# Designing a minibinder against an HPt domain-containing protein

The target is an HPt domain-containing protein from the Bacteroidota/Chlorobiota group.

Target sequence: MKLPEDPFIRELLPEFVDTWIQDIGAQFNALIEAKNWDDLYRFGHTLKGSCFQFGLDNIAAQGIELMGYAKEHDLDNAFKMGDILRNSFVEIKTELENNPDFK

Starting binder sequence: SEEETEKEVKRFVVLLIKEIQAEEAEDAGADDDDDEEEHRVRSPEDLRRFLRRLLAKAKAEASSPLELKAIEFLERMLEKLQ

Computed backbone of the complex, before any changes:
Amino acid sequence: MKLPEDPFIRELLPEFVDTWIQDIGAQFNALIEAKNWDDLYRFGHTLKGSCFQFGLDNIAAQGIELMGYAKEHDLDNAFKMGDILRNSFVEIKTELENNPDFK
Amino acid sequence: SEEETEKEVKRFVVLLIKEIQAEEAEDAGADDDDDEEEHRVRSPEDLRRFLRRLLAKAKAEASSPLELKAIEFLERMLEKLQ
């Protein structure tokens, strides 16, 4: 995955990834179990906006997919997005941990 | 340590960014207006505008020494983007 080049974004990227992994782990399953479509849509919208801000276009696209599933009340596909989103951020985290520029 | 303080400053800044985006998600309402271009940062000027919003939010909310260091961080970043 291509890492962002902007110095401001690069400075914040490790903490950005860590906080999203934490938020997905803390919130996503509860939103799915409650069938809280409005908040699930907003969760996807916040993912999209913040990830575009950070140049993480692939994850932003996943946020857009989640928004669509929330809008359609597509529980099966929305549920699957939890692991997809978490794994996407974990991949970036692993790349950062292995990159001397971020240690 | 200084290393731990830097991480905490960056974490605070990240949380402010996510808060701004969450507030925009609330303001966007129930329907999508196709967030193609309006929501991307496409230029140094767009980033500078976002940093100014972020700095204003940090100044309104900051009160602890850690949070004041976050304001200094943001001011330095804004200076570099001239």
């Amino acid at each position: 995955m291509k890492l962002p080049e902007d110095p401001f974004i690069r400075e914040l990227l490790p903490e950005f990834v860590d906080t999203w992994i934490q938020d997905i782990g803390a919130q996503f399953n509860a939103l799915i179990e409650a069938k809280n479509w409005d908040d699930l849509y907003r969760f996807g919208h916040t993912l999209k906006g913040s990830c575009f801000q950070f140049g993480l276009d692939n994850i932003a696209a996943q946020g857009i997919e989640l928004m669509g599933y929330a809008k359609e009340h597509d529980l099966d596909n929305a549920f699957k997005m939890g692991d997809i989103l978490r794994n996407s951020f974990v991949e970036i985290k692993t790349e950062l941990e292995n990159n001397p520029d971020f240690k | 340590s200084e290393e731990e303080t830097e991480k905490e400053v960056k974490r605070f800044v990240v949380l402010l960014i996510k808060e701004i985006q969450a507030e925009e998600a609330e303001d966007a309402g129930a329907d999508d207006d196709d967030d193609e271009e309006e929501h991307r940062v496409r230029s140094p000027e767009d980033l500078r505008r976002f940093l100014r919003r972020l700095l204003a939010k940090a100044k309104a909310e900051a009160s602890s020494p850690l949070e004041l260091k976050a304001i200094e961080f943001l001011e330095r970043m804004l200076e570099k983007l001239q």

All structures and binding outcomes here are computed predictions, not measurements.

## K7A, V13A and F73I

Is this variant predicted to be better than the starting design, worse, or tied?

Result: Worse, so the starting design remains the running best. Binder Val13 and Phe73 both lie against target Leu12. Ala13 keeps that contact but Ile73 loses it. The smaller side chains probably cover this hydrophobic spot less well, though no single replacement can be blamed.

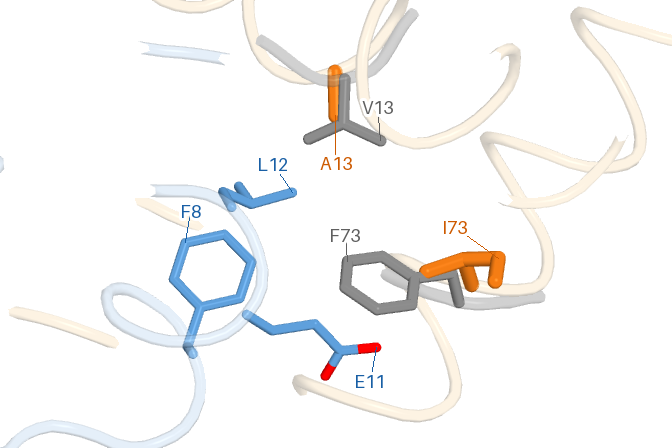
F73I and V13A beside target Phe8, Glu11 and Leu12, with old side chains gray, new ones orange and target residues blue. Here and below, any dashes link polar atoms that lie close in one sampled model; the description keeps to bonds found in a majority of the models.

## A25L, A28Q and L51I

Do these replacements improve predicted binding?

Result: No, they are roughly neutral and are not kept. On the binder's first helix, Leu25 adds target Tyr41 to the Arg42 and His45 contacts of Ala25, while Gln28 loses alanine's contact with His45. Binder Ile51 meets target Phe8 as leucine does. Gains and losses may cancel.

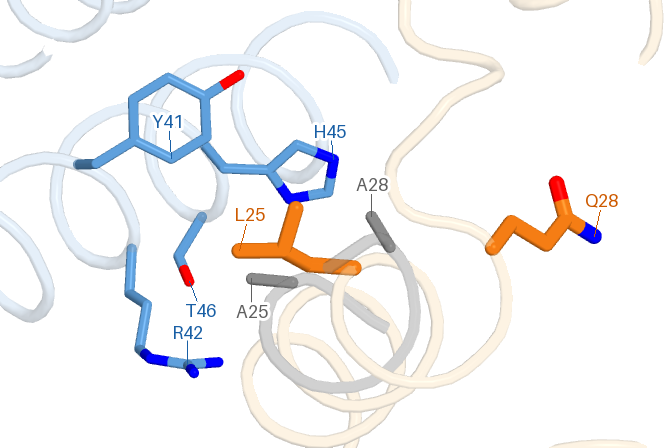
A25L and A28Q near target Tyr41, Arg42 and His45.

## K7R, D34P and L47M

How would you characterise the modelled binding outcome?

Result: Improved binding, and this becomes the running best. On the binder's second helix, Met47 keeps leucine's contact with target Phe8 and also reaches Ile9. Its longer, flexible side chain may suit this hydrophobic pair. Binder Arg7 only grazes target Glu15 and Pro34 makes no lasting contact, but either could contribute.

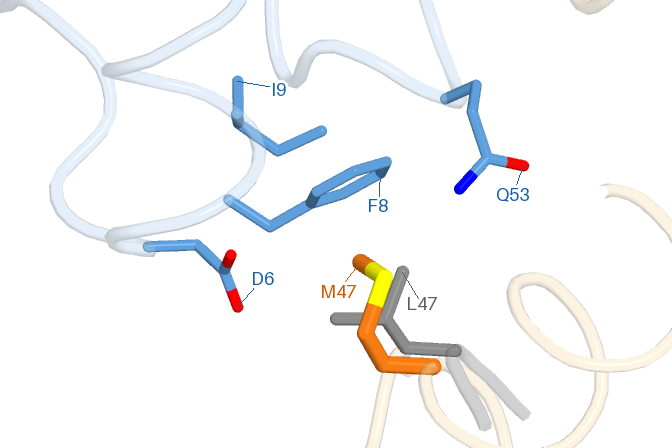
L47M near target Asp6, Phe8, Ile9 and Gln53.

## M77H

Which word fits this variant's predicted binding: stronger or weaker?

Result: Stronger, and His77 is carried forward. On the binder's third helix, it rests against target Phe8 as methionine does and adds a hydrogen bond to Glu11. A ring with polar nitrogens plausibly suits these neighbouring aromatic and acidic residues. The gain comes despite binder Lys10 losing its salt bridge to target Glu11.

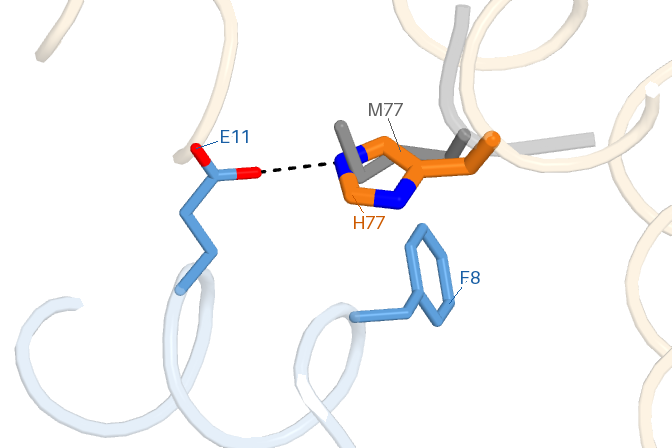
M77H beside target Phe8 and Glu11.

## A25L, H39D and V41I

Which tag fits the prediction against the running best: better, worse or tie?

Result: Better, and all three are kept. Binder Leu25 again extends to target Tyr41. In the binder's long loop, Asp39 meets target Gly49 whereas histidine meets Phe52, and Ile41 keeps valine's contact with target Gln53. Leucine's wider coverage may help, but A25L also appears in a tied variant, so the credit is uncertain.

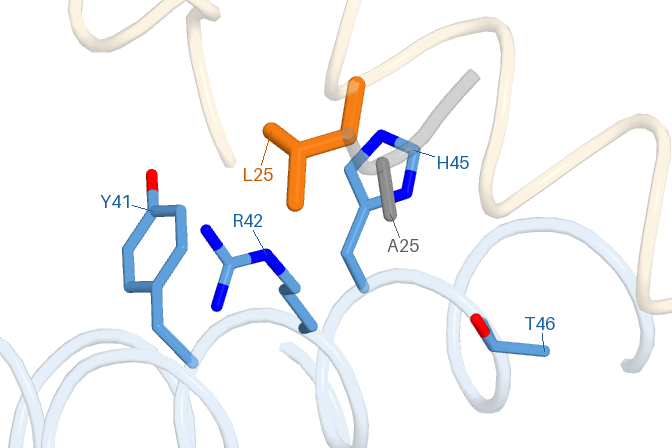
A25L with target Tyr41, Arg42, His45 and Thr46.

## Q21R, S63D and H77R

Is this variant expected to improve binding?

Result: No, predicted binding is worse and it is dropped. Binder Arg21 keeps glutamine's hydrogen bond to target Gln53 but loses the backbone hydrogen bond with His45. Binder Arg77 turns the hydrogen bond to target Glu11 into a salt bridge, and Asp63 has no stable contact. The long arginines may fit less well despite the added charge pair.

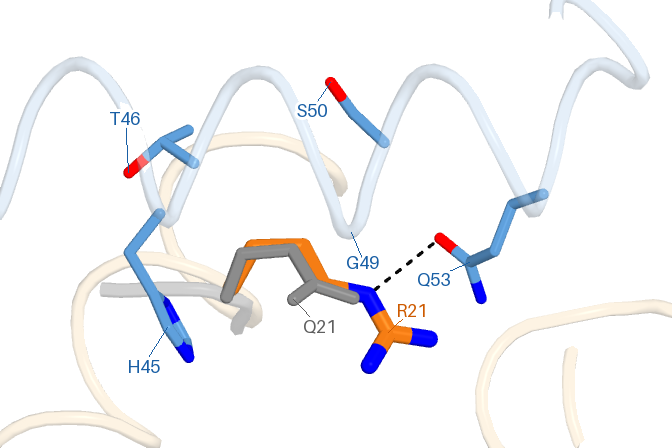
Q21R among target His45, Thr46, Gly49, Ser50 and Gln53.

## K18L, D32G and Q82N

What is the computed effect on binding?

Result: Essentially unchanged binding, and the running best stays. On the binder's first helix, Leu18 gives up lysine's salt bridge to target Asp23 but still touches Trp20 and Thr46, suggesting that lysine's hydrocarbon stem does much of the work. Binder positions 32 and 82 have little or no contact before or after.

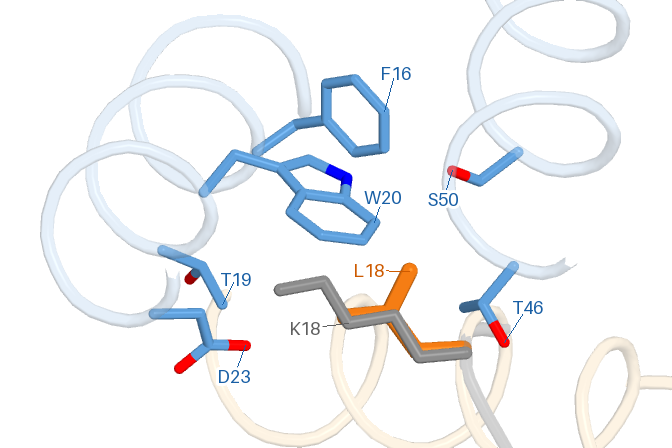
K18L near target Trp20, Asp23 and Thr46.

## R40K, S63R and L68F

Is modelled binding stronger or weaker with these replacements?

Result: Stronger, giving a new running best. In the binder's loop, Lys40 touches target Phe52 and forms a salt bridge with Asp57, just as arginine does. Binder positions 63 and 68 make no lasting contact in either form. Although binder Lys18 gains a hydrogen bond to target Thr19, the contacts do not clearly explain the improvement.

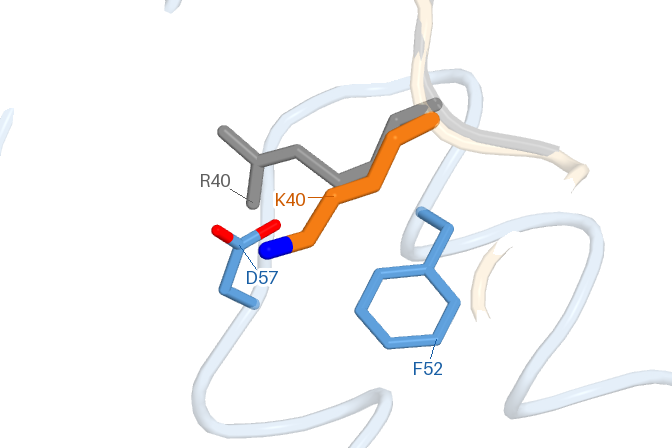
R40K beside target Phe52 and Asp57.

## K10L, E36K and M47Q

Does the prediction come out better, worse or tied?

Result: Tied, so none is kept. Binder Leu10 retains lysine's contacts with target Leu12 and Glu15 but loses Glu11. Binder Lys36 preserves the backbone hydrogen bond with target Lys48 despite the charge reversal. Binder Gln47 hydrogen-bonds to target Asp6 but gives up Ile9, perhaps an even trade.

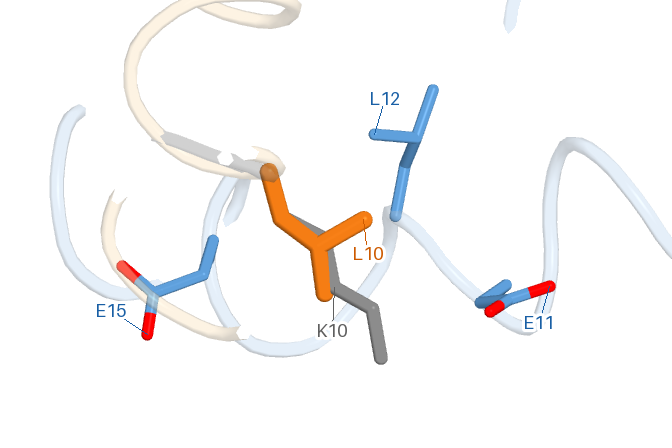
K10L beside target Glu11, Leu12 and Glu15.

## K18I, L25V and K40W

Do these replacements improve modelled binding?

Result: No, they make it far worse and are discarded. Binder Ile18 touches target Phe16 and Trp20 but loses Thr46 and the polar links to Thr19 and Asp23. Binder Val25 falls short of target Tyr41, and Trp40 loses both target Phe52 and the Asp57 salt bridge. Disrupting several sites together probably explains the large drop.

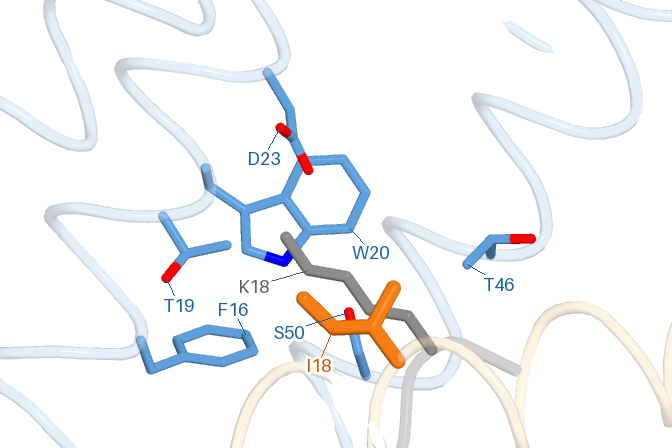
K18I among target Phe16, Thr19, Trp20, Asp23 and Thr46.

## L25K, P34R and I41D

How would you describe the predicted outcome?

Result: Impaired binding, so the running best stands. Binder Lys25 only brushes target His45, whereas leucine covers Tyr41, Arg42 and His45. In the binder's loop, Arg34 loses proline's contacts with target Lys48 and Met67, and Asp41 loses target Gln53. Charged side chains seem poor substitutes for this set of nonpolar ones.

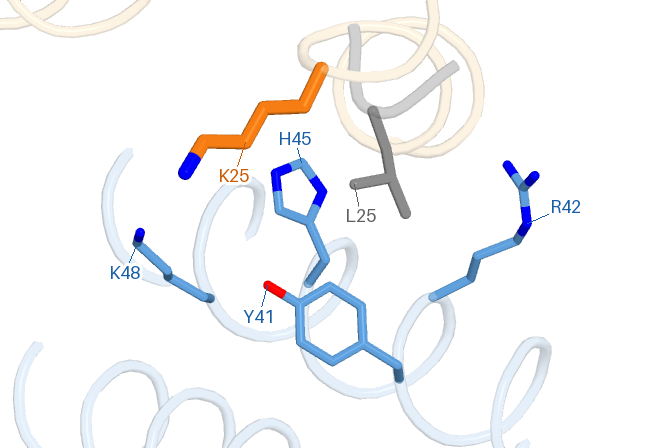
L25K near target Tyr41, Arg42, His45 and Lys48.

## K18M

Should we expect stronger or weaker binding?

Result: Neither; the prediction is about equal, and binder Lys18 stays. Met18 lies against target Thr19, Trp20 and Thr46 without lysine's Thr19 hydrogen bond or Asp23 salt bridge. As with leucine, nonpolar contact appears to be enough here.

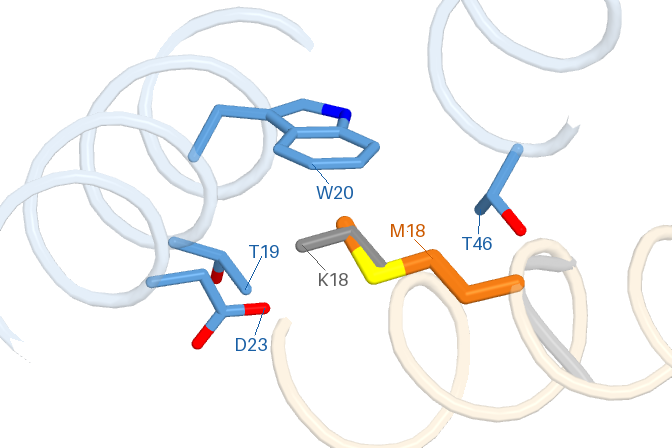
K18M with target Thr19, Trp20, Asp23 and Thr46.

## L16V, D32G and D39G

Better, worse or tie: how is this variant predicted to fare?

Result: Worse, and it is set aside. Binder Gly32 loses aspartate's hydrogen bond to target Tyr41, and Gly39 loses close contact with target Gly49 and Gln53. Binder position 16 has no stable contact either way. The glycines may loosen the loop, though D32G also appears in a tied variant, before Asp32 has that hydrogen bond.

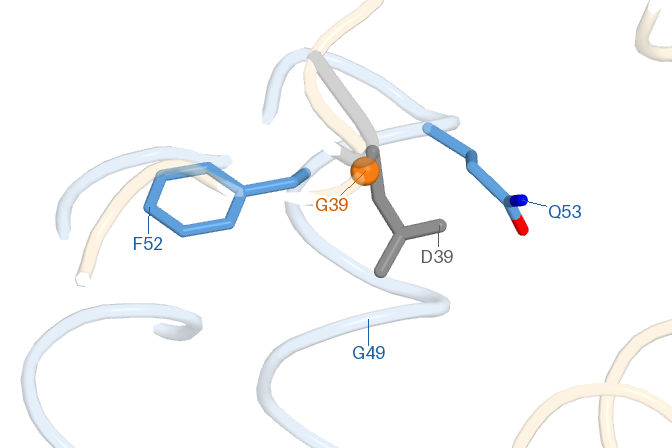
D39G near target Gly49, Phe52 and Gln53.

## R7E, L25D and E37D

Does this variant improve computed binding?

Result: No, it makes it worse and is not kept. Binder Arg7 rests against target Glu15, so Glu7 brings like charges together. Binder Asp25 gains a salt bridge with target Arg42 but loses Tyr41, while Asp37 still touches target Phe52. Repulsion and lost nonpolar contact probably outweigh the new charge pair.

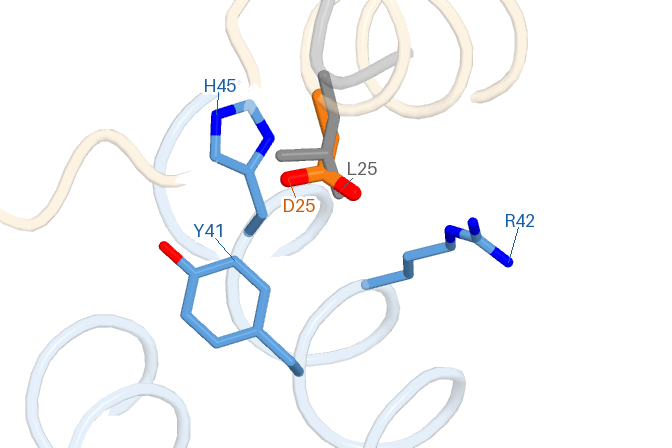
L25D beside target Tyr41, Arg42 and His45.

## K10R, E36M and E37V

What happens to predicted binding?

Result: It is impaired, and the running best stays. Binder Arg10 touches the same residues as lysine. Binder Met36 loses the backbone hydrogen bond with target Lys48, and Val37 loses target Phe52. The loop replacements look the likelier cause, perhaps by shifting the backbone.

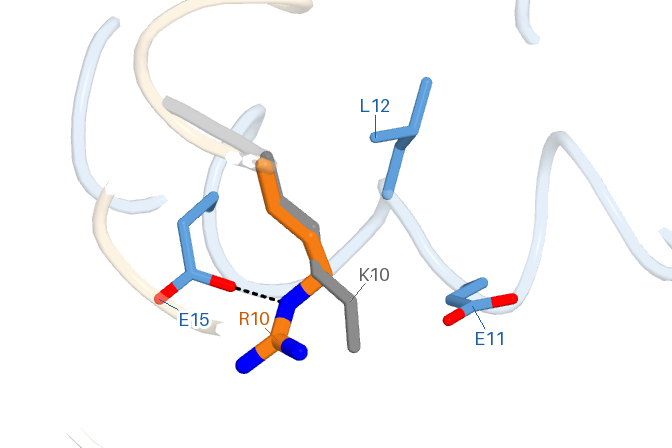
K10R with target Glu11, Leu12 and Glu15.

## K10M, E36T and F50P

Is this variant's modelled binding stronger or weaker?

Result: Weaker, so it is dropped. Binder Met10 loses target Glu11, as Leu10 does in a tied variant, and Thr36 loses the backbone bond with target Lys48. Binder Phe50 lies against target Phe8 and Gln53, whereas Pro50 only skims Gln53. Lacking a backbone NH, proline may also distort the second helix.

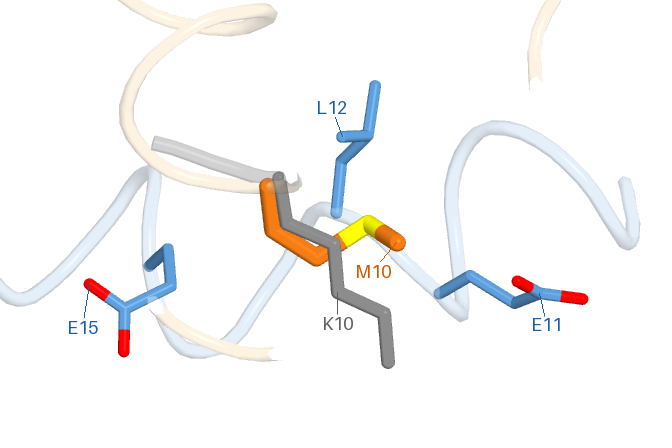
K10M near target Glu11, Leu12 and Glu15.

## The overall best and what the target wants

The best design carries K7R, A25L, D34P, H39D, R40K, V41I, L47M, S63R, L68F and M77H. It is predicted to be far better than the start, with a confidently modelled interface.

Final binder sequence: SEEETEREVKRFVVLLIKEIQAEELEDAGADDDPDEEEDKIRSPEDMRRFLRRLLAKAKAEARSPLEFKAIEFLERHLEKLQ

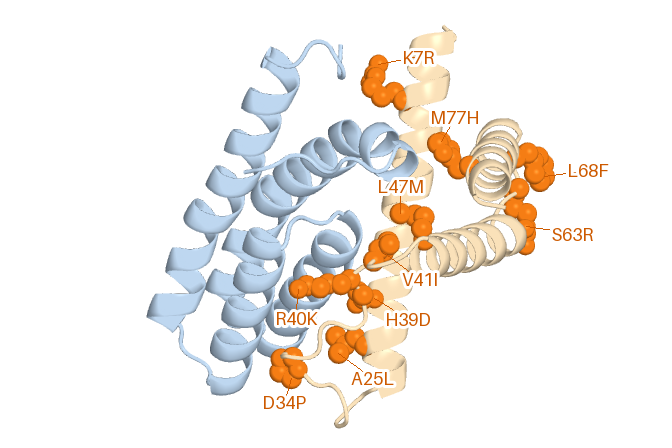
The final complex, with the target pale blue, the binder pale orange and side chains that differ from the start as orange spheres.

The predictions favor hydrophobic cover for target Phe8, Ile9 and Leu12, supplied by binder Val13, Met47, Phe50, Leu51, Leu54, Phe73 and Leu74. Beside these, binder His77 combines contact with target Phe8 and a hydrogen bond to Glu11, and is the only improvement isolated to one replacement.

Along the binder's first helix, they favor Arg7 near target Glu15, lysine or a nonpolar methionine or leucine at 18 against target Trp20 and Thr46, Gln21 hydrogen-bonded to target His45 and Gln53, and Leu25 reaching target Tyr41. In the binder's loop, they favor a backbone that bonds with target Lys48, side chains that meet target Phe52 and Gln53, and a positive charge at 40 facing target Asp57.

The changes to avoid are inferred from combined replacements: shrinking binder positions 13 and 73, an acid at 7, a charge at 25, tryptophan at 40, proline at 50, and loop changes that give up target Lys48 or Phe52. An added salt bridge does not guarantee better predicted binding.